The surface covered by the binder lay across several strands and neighbouring loops of Alba, a DNA/RNA-binding protein from the DPANN group. The binder was an antibody Fv, and residues were numbered sequentially along each chain rather than by an antibody scheme. Every structure and binding outcome described here was computed, not measured.

Target sequence: MPENKPENDNVVLIGKKPTIGYVLAVLTQLSQGAKEVVIRARGKQIARAVTVLELLKRKYRPDIKTKSITTSTEDVPKEDGKVTKVSAIEIIVEA

Starting design: VH: QVQLVESGGGVVQPGGSLRLSCAASGFTFEYFYMHWVRQVPGKGLEWVAIINDEGDSKYYADSVQGRFTISRDNSKKTLFLRMNSLRAEDTAVYYCAKAGFSPTALGYWGQGTLVTVSS VL: DIQMTQSPSTLSASVGDRVTITCRASQGVDDILAWYQQKPGKAPKLLIYKASNLESGVPSRFSGSGSGTEFTLTITSLQPEDFATYYCQQGSNGFTFGQGTKVEIK

Computed backbone of the complex, before any changes:
């Protein structure tokens, strides 16, 4: 399973890779001393972001704290130069 | 923190080609849309191109469509602009810019690289 | 193509002044508008995104307002470091910058 190690920005952007890879990315940042990790997702990846949070809470880090969950609308450019409105989520977890 | 360092600028004759590079560090490059913007010295800003985070969606200004190609290598944390069929009006400082979480705003800009198209 | 027109093109002001720059779009751009500051020899810096959101690290004396076709950048108490050129940019359909507004010391 491919792993995408986060840089030093404490953000994990949920994409199309297997869900466990994102769980491992969050755990890696926490093990490296991050006090908070920000999980972000757009569109249909929002469900996967919630799954990542639940896996952390239920299995991999049961003592993790959910600091906040917020939603937004983003304008995402398309290849024709126009934008489409896409739902987004931001989940902040604390060690 | 965030760094964007453009390179590959120089003097080229009309009809020539150049490839610009932008080396990124201090952030997770593959999470962000990237832009190229240019500025004729002493003049205003002109947007050039955008590429999405995966590199599979691209859009260009009409003035460069068909001549310029934006691309990225996420494993090397590098953005590229290949410029073909260069014209005098392409003379400018070329900036690499990182989008914010919202892709429509240009949150951080490099220092730019000068491209001069003259005989 | 959406044209962005800024006014004024040049503005003379003193430290402490309230400065207002406007940006007009040829078509509606919703709130998909950003403002940038650029000093000579430097790259632009993002000040405002989505018309009214202050970018992190930007002083609170900067504010943006508007939607659709009319937008305003306001500096409530001009500081010496604020003498620069300001650009608006729409991202609703393609990406277009205004021609810029130079803020000069009086």
């Amino acid at each position: 399973m491919p792993e995408n190690k986060p840089e030093n920005d404490n953000v994990v952007l949920i994409g199309k890779k297997p869900t466990i890879g994102y769980v491992l990315a969050v755990l890696t940042q926490l093990s490296q001393g991050a006090k908070e990790v920000v999980i972000r997702a757009r569109g249909k990846q929002i469900a996967r972001a919630v799954t990542v949070l639940e896996l952390l809470k239920r299995k991999y880090r049961p003592d993790i704290k959910t600091k906040s969950i917020t939603t937004s609308t983003e304008d995402v450019p398309k290849e024709d130069g126009k934008v489409t409105k896409v739902s987004a989520i931001e989940i902040i977890v604390e060690a | 923190q965030v760094q964007l360092v453009e390179s590959g600028g120089g003097v080229v004759q009309p009809g020539g080609s150049l490839r610009l590079s932008c080396a990124a560090s201090g952030f997770t490059f593959e999470y962000f849309y990237m832009h190229w913007v240019r500025q004729v010295p002493g003049k205003g800003l002109e947007w050039v191109a955008i590429i999405n985070d995966e590199g599979d969606s691209k859009y260009y200004a009409d003035s460069v469509q068909g001549r310029f190609t934006i691309s990225r290598d996420n494993s090397k944390k590098t953005l590229f602009l290949r410029m073909n069929s260069l014209r005098a009006e392409d003379t400018a400082v070329y900036y690499c810019a990182k989008a914010g979480f919202s892709p429509t705003a240009l949150g951080y800009w490099g220092q730019g690289t000068l491209v001069t198209v003259s005989s | 193509d959406i044209q962005m027109t800024q006014s004024p093109s040049t503005l003379s002001a003193s430290v402490g002044d309230r400065v207002t720059i406007t940006c007009r779009a040829s078509q509606g751009v919703d709130d998909i508008l950003a403002w940038y500051q650029q000093k000579p020899g430097k790259a632009p810096k993002l000040l405002i995104y989505k018309a009214s959101n202050l970018e992190s690290g930007v002083p609170s004396r900067f504010s943006g307002s508007g939607s659709g076709t009319e937008f305003t950048l306001t500096i409530t108490s001009l500081q010496p470091e604020d003498f620069a050129t300001y650009y608006c940019q729409q991202g609703s359909n393609g990406f277009t910058f205004g021609q810029g507004t130079k803020v000069e010391i009086k």

At the start, heavy-chain CDR-H1 lay against target E7, D9, V12 and L13. In CDR-H3, F101 rested among target L13, R40, R42, E74 and A88. Both chains touched the largely acidic target stretch from T73 to V83.

Step 1 changed heavy-chain Y to F at position 31 and light-chain D to E at position 30. With these mutations, the binder was predicted to grip the target better. In CDR-H1, Y31 had contacted target V12 and L13. In a shifted pose, F31 met target L13, I14 and R42, with a backbone hydrogen bond to R42; losing the hydroxyl may have let the ring settle there. In CDR-L1, the longer E30 turned a faint contact with target K85 into a salt bridge, despite nearing target D75. Heavy-chain E30 also gained a salt bridge with target K17. Both mutations were kept, their separate contributions unknown.

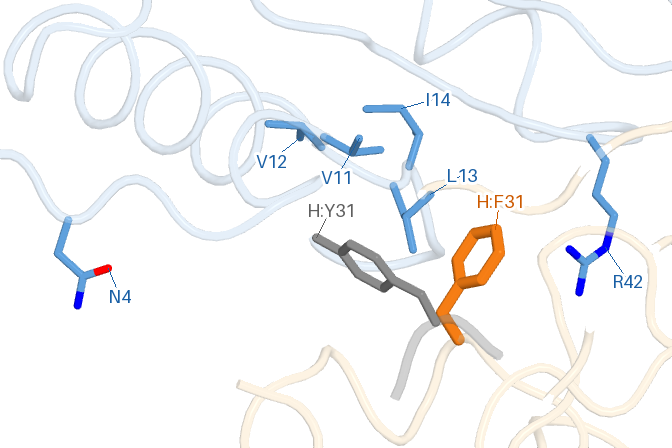
Heavy-chain Y to F at position 31, with the old side chain gray, the new one orange, and target residues including L13, I14 and R42 blue. These views use one predicted model apiece and draw its polar contacts as dashes; some don't hold up in repeat predictions, and the text doesn't count them.

Step 2 changed heavy-chain P to Y at position 103 and light-chain N to Q at position 93. Predicted affinity was lower than for the best design so far. Y103 retained proline's contacts with target V76 and P77 and added a hydrogen bond to target R42, while Q93 bonded to the target D80 backbone. However, the pose moved and heavy-chain F31 lost R42, so the new bonds may have displaced more useful ones.

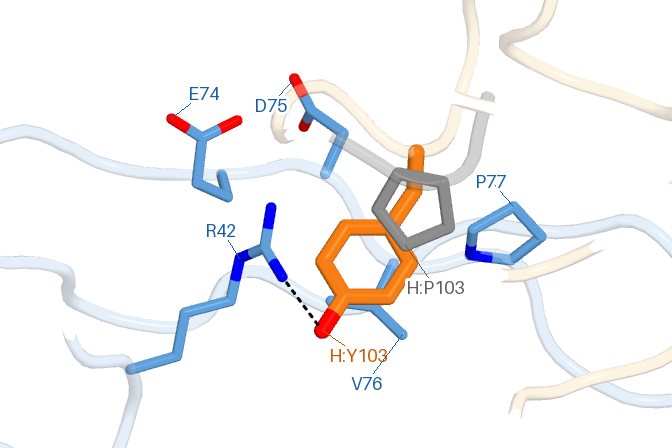
Heavy-chain P to Y at position 103, beside target R42, V76 and P77.

Step 3 changed heavy-chain Y to F at position 59 and light-chain G to E at position 91. Of the two designs, the best so far was predicted to bind far better. In CDR-H2, F59 lay against target E79, D80 and G81 just as tyrosine had, and E91, like glycine, only grazed target V83. Light-chain K50 lost a hydrogen bond to the target T73 backbone, but the contacts did not explain so large a drop.

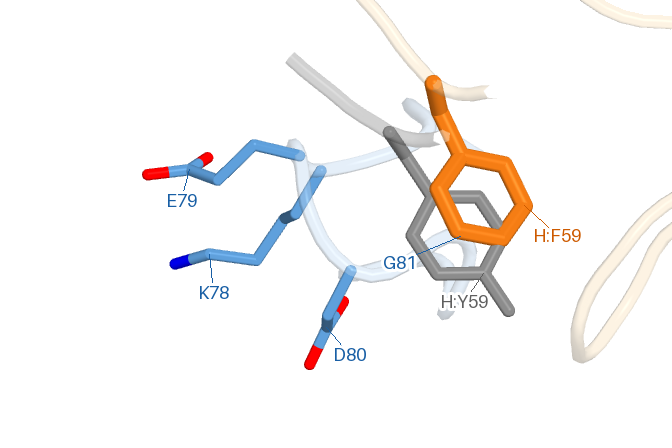
Heavy-chain Y to F at position 59, beside target E79, D80 and G81.

Step 4 changed heavy-chain F to Y at position 31 and Y to L at position 59. The pair was predicted to be detrimental to binding. Y31 sat against target V11, V12 and L13, giving up I14 and R42, and the smaller L59 lost target D80. The heavy-chain E30 salt bridge with target K17 also disappeared, suggesting that the earlier CDR-H1 shift had been undone.

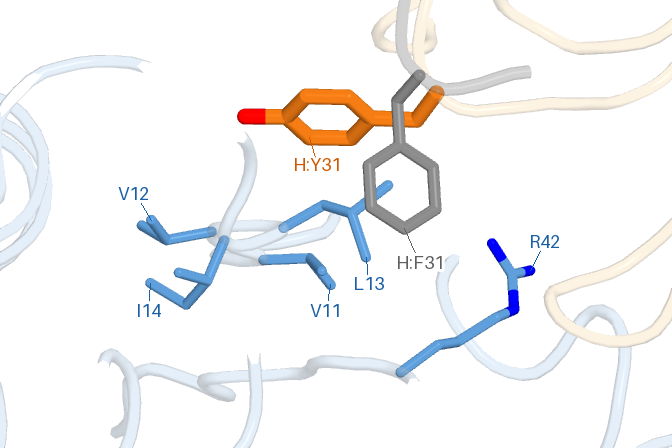
Heavy-chain F to Y at position 31, with target V11 to I14 and R42.

Step 5 changed heavy-chain F to D at position 32 and F to E at position 101. This amounted to a large predicted downgrade in binding. F32 had rested on target L13, whereas D32 sat near the like charge of target E7. F101 had spanned target L13, R40, A41, E74 and A88, but E101 held no lasting contact in the altered pose. Carboxylates were probably poor substitutes for rings that covered nonpolar atoms.

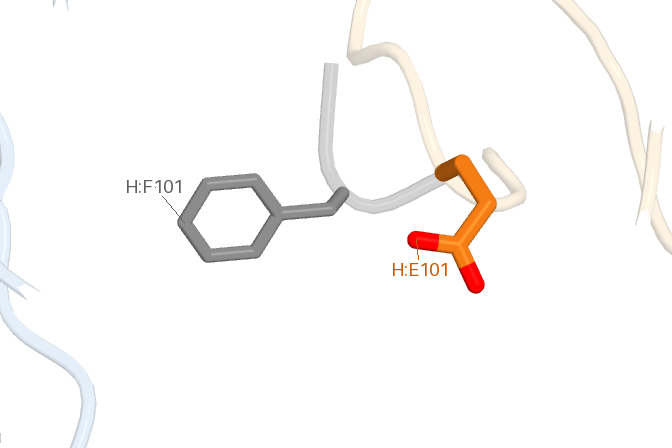
Heavy-chain F to E at position 101, with the old binder laid onto the new pose and no target residue close enough to draw.

Step 6 changed heavy-chain S to G at position 102 and light-chain G to S at position 94. With these mutations, the modelled binder gripped the target better. G102 gave up serine's hydrogen bond to target E74 and only brushed target E3 and E74. In CDR-L3, S94 kept glycine's backbone hydrogen bond with target G81. No new contact explained the gain, though altered loop flexibility might have contributed. Both mutations were carried forward.

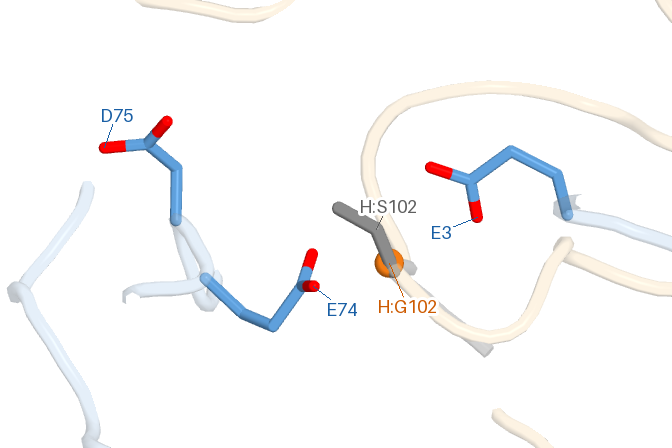
Heavy-chain S to G at position 102, near target E3, E74 and D75.

Step 7 changed heavy-chain Y to V at position 59 and G to A at position 102. Predicted affinity was far lower than for the best design so far. The short V59 touched target E79 instead of D80 and G81, and A102 hardly reached target E74. As the pose shifted, heavy-chain F31 lost target R42 and heavy-chain E54 stopped resting on target K16, so the disturbance extended beyond the mutated sites.

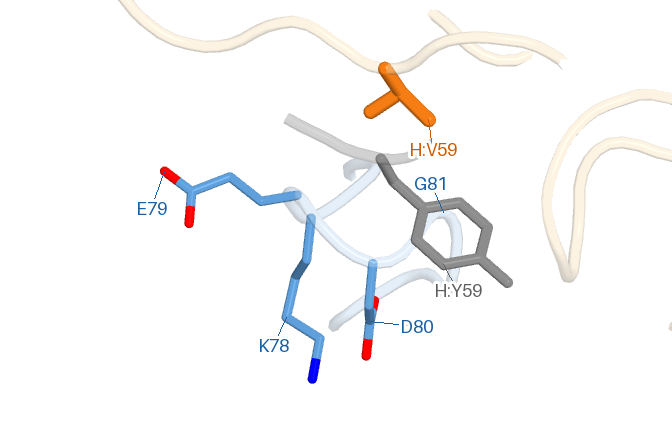
Heavy-chain Y to V at position 59, beside target K78 to G81.

Step 8 changed heavy-chain F to P at position 101 and G to Y at position 102. Between this variant and the best design so far, the prediction strongly favored the latter. P101 kept the backbone bond to target R42, but of phenylalanine's broad packing only target R40 remained. Y102 gained a hydrogen bond to target D75, while heavy-chain F31 lost target I14 and R42. An aromatic ring one position along apparently could not replace F101.

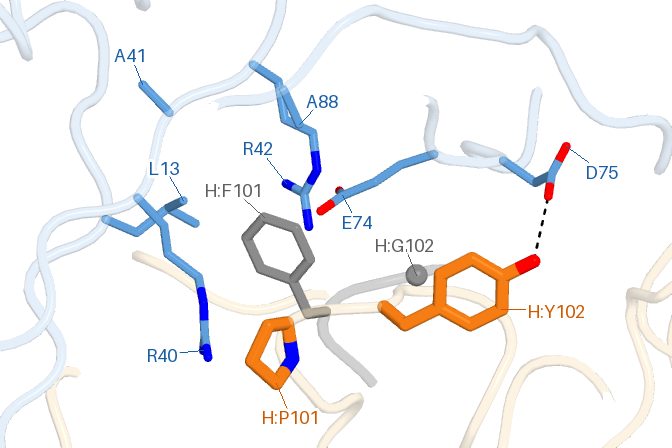
Heavy-chain F to P at position 101 and G to Y at position 102, among target L13, R40, R42, E74 and D75.

Step 9 changed heavy-chain F to Y at position 31 and G to S at position 102. These reversions were predicted to be highly detrimental to binding. Y31 again traded target I14 and R42 for V12, and S102 found no steady partner. Heavy-chain F32 lost target L13, and heavy-chain Y33 and P103 lost target V76. The retained light-chain mutations were thus not enough to preserve the predicted gains.

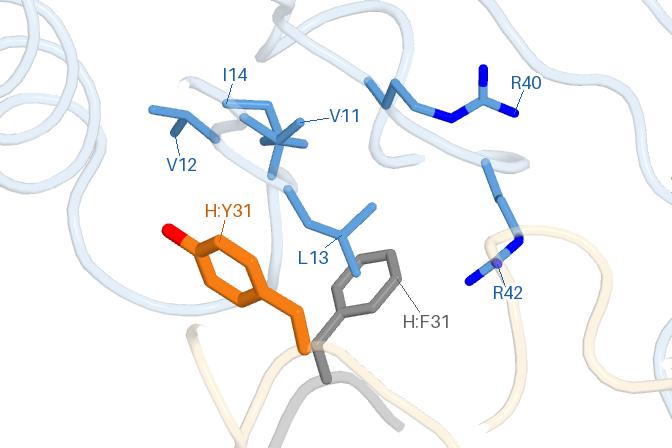
Heavy-chain F to Y at position 31, with target V12, L13, I14 and R42.

Step 10 changed heavy-chain T to I at position 28 and light-chain E to D at position 30. The computed result was a large downgrade in binding. T28 had hydrogen-bonded to target E7; I28, lacking a hydroxyl, lay against target Q29 instead. The shorter D30 lost the salt bridge with target K85. Heavy-chain F31 moved from target I14 and R42 toward Y22 and A25, suggesting that these polar contacts had helped position the binder.

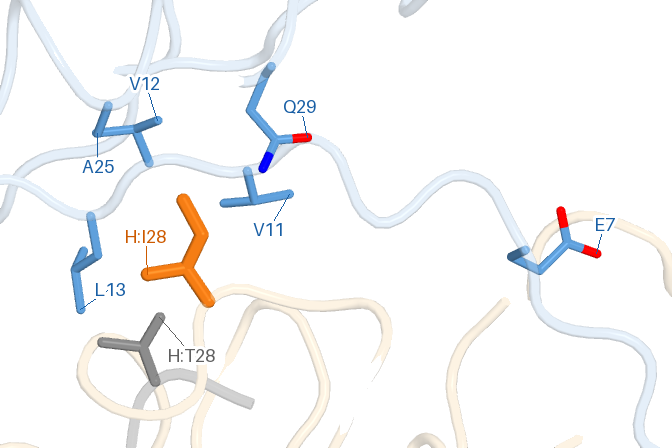
Heavy-chain T to I at position 28, with target E7, L13, A25 and Q29.

Step 11 changed heavy-chain T to I at position 28 and F to D at position 31. With this pair, the binder was expected to grip the target less well. I28 again left target E7, this time for K17 and Y22. D31 touched target G15 and hydrogen-bonded to Y22, abandoning L13, I14 and R42. CDR-H1 had found new partners, but they seemingly did not repay the lost aromatic packing and E7 bonds.

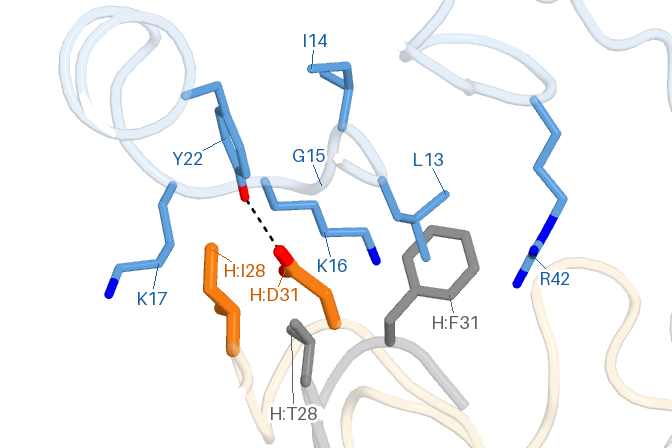
Heavy-chain F to D at position 31 and T to I at position 28, near target L13, G15, K17 and Y22.

Step 12 changed heavy-chain F to D at position 101 and T to K at position 104. Computed affinity fell far below that of the best design so far. The variant could not be placed reliably, so its contacts were unknown. It had replaced both the broadly packed F101 ring and the compact T104, which lay against target D75 and P77, with charged side chains that may have fitted poorly.

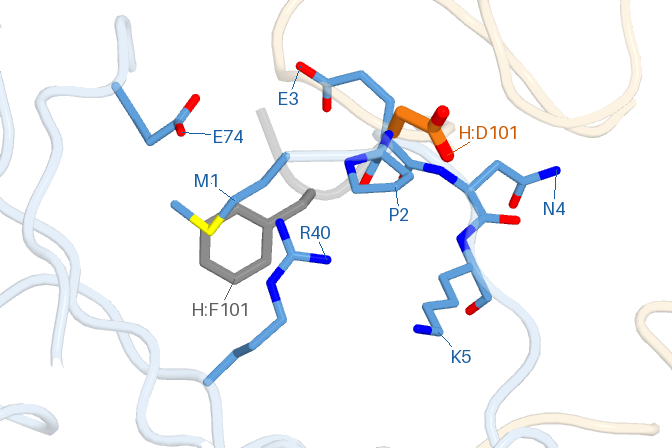
Heavy-chain F to D at position 101, laid onto the earlier design's pose near target E3, R40 and E74.

Step 13 changed heavy-chain F to R at position 27 and T to R at position 28. The better predicted binder of the two was the best design so far. F27 had only skimmed target E7, and R27 formed a salt bridge with target D9. R28, however, left E7 for target L13, which heavy-chain F101 no longer touched. The new charge pair may not have offset that rearrangement.

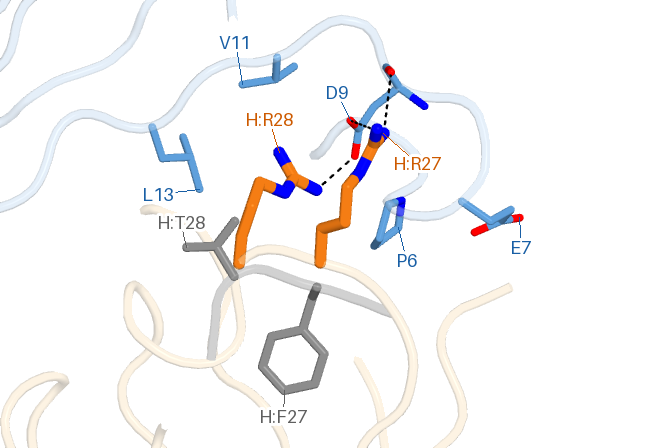
Heavy-chain F to R at position 27 and T to R at position 28, near target E7, D9 and L13.

Step 14 changed heavy-chain K to H at position 98 and T to W at position 104. The pair was predicted to harm binding severely, and no trustworthy pose emerged. K98 had made only faint contact with target E3 and N4. Tryptophan may have been too bulky for threonine's place beside target D75 and P77, though an effect of H98 on CDR-H3 shape was also possible.

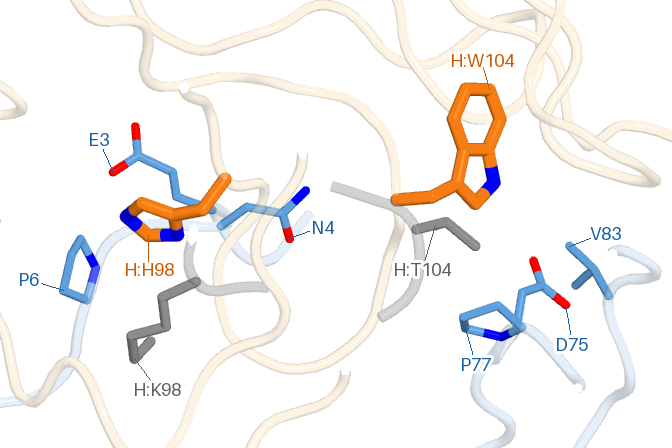
Heavy-chain K to H at position 98 and T to W at position 104, near target E3, N4, D75 and P77.

Step 15 changed heavy-chain P to A at position 103 and light-chain Y to R at position 49. This was a predicted downgrade in binding. A103 kept target P77 but lost V76. The framework residue Y49 had bonded to the target M1 backbone and lain against P2 and E3; R49 kept only E3. A new salt bridge from light-chain K50 to target D75 apparently did not compensate.

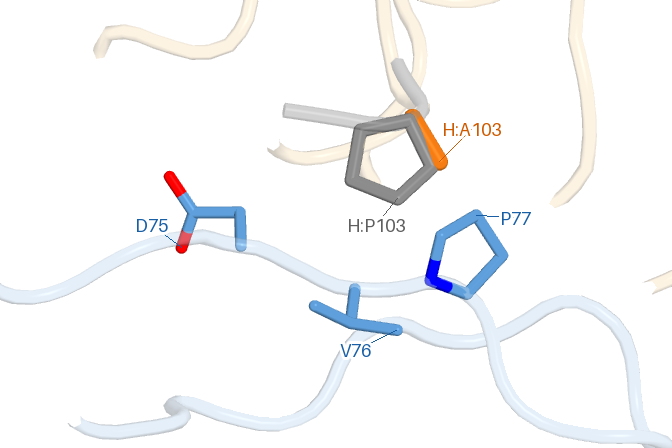
Heavy-chain P to A at position 103, beside target D75, V76 and P77.

Step 16 changed heavy-chain S to D at position 57 and light-chain Y to V at position 49. With these mutations, the binder's predicted grip was far worse. S57 had touched target E79, but D57 made no lasting contact, perhaps through charge repulsion. V49, probably too short, lost the target's N-terminus, and heavy-chain F31 lost target R42.

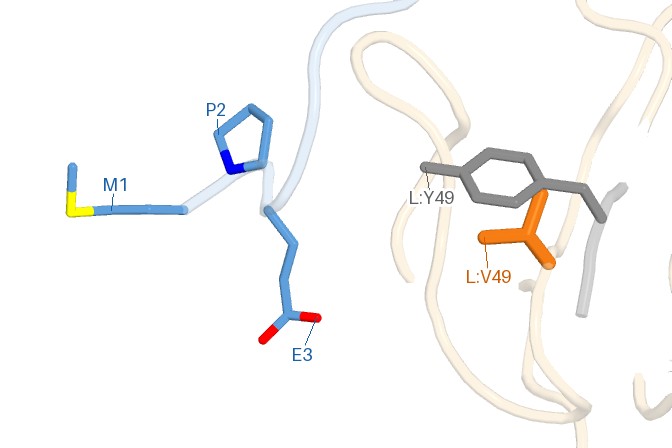
Light-chain Y to V at position 49, near target M1, P2 and E3.

The best design overall came from step 6 and was predicted to bind far better than the start, with a confidently modelled interface. It carried heavy-chain F31 and G102 and light-chain E30 and S94.

Final design: VH: QVQLVESGGGVVQPGGSLRLSCAASGFTFEFFYMHWVRQVPGKGLEWVAIINDEGDSKYYADSVQGRFTISRDNSKKTLFLRMNSLRAEDTAVYYCAKAGFGPTALGYWGQGTLVTVSS VL: DIQMTQSPSTLSASVGDRVTITCRASQGVEDILAWYQQKPGKAPKLLIYKASNLESGVPSRFSGSGSGTEFTLTITSLQPEDFATYYCQQGSNSFTFGQGTKVEIK

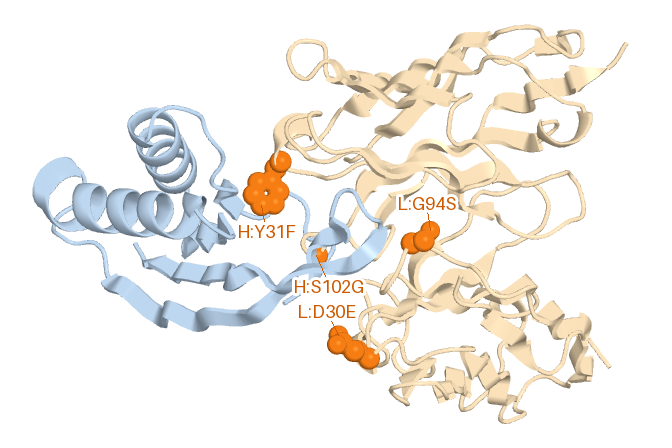
The whole final complex, with the target pale blue, the binder pale orange, and side chains that differ from the start as orange spheres.

Because mutations came in pairs, each preference remained an inference. The predictions favored phenylalanines at heavy-chain positions 31 and 101, covering the target patch around L13, with both backbones bonded to target R42 and heavy-chain F32 alongside. In CDR-H3, they favored glycine at 102 and compact P103 and T104 against target D75 to P77. Around this core, they favored heavy-chain T28 bonding to target E7, heavy-chain Y59 over target D80 and G81, light-chain Y49 at the target's N-terminus, light-chain S94 bonding through its backbone to target G81, and a light-chain glutamate at 30 long enough to reach target K85. They disfavored charges in place of the core rings, bulky residues at heavy-chain 102 to 104, an acid facing target E79, and new polar contacts gained at the expense of existing packing.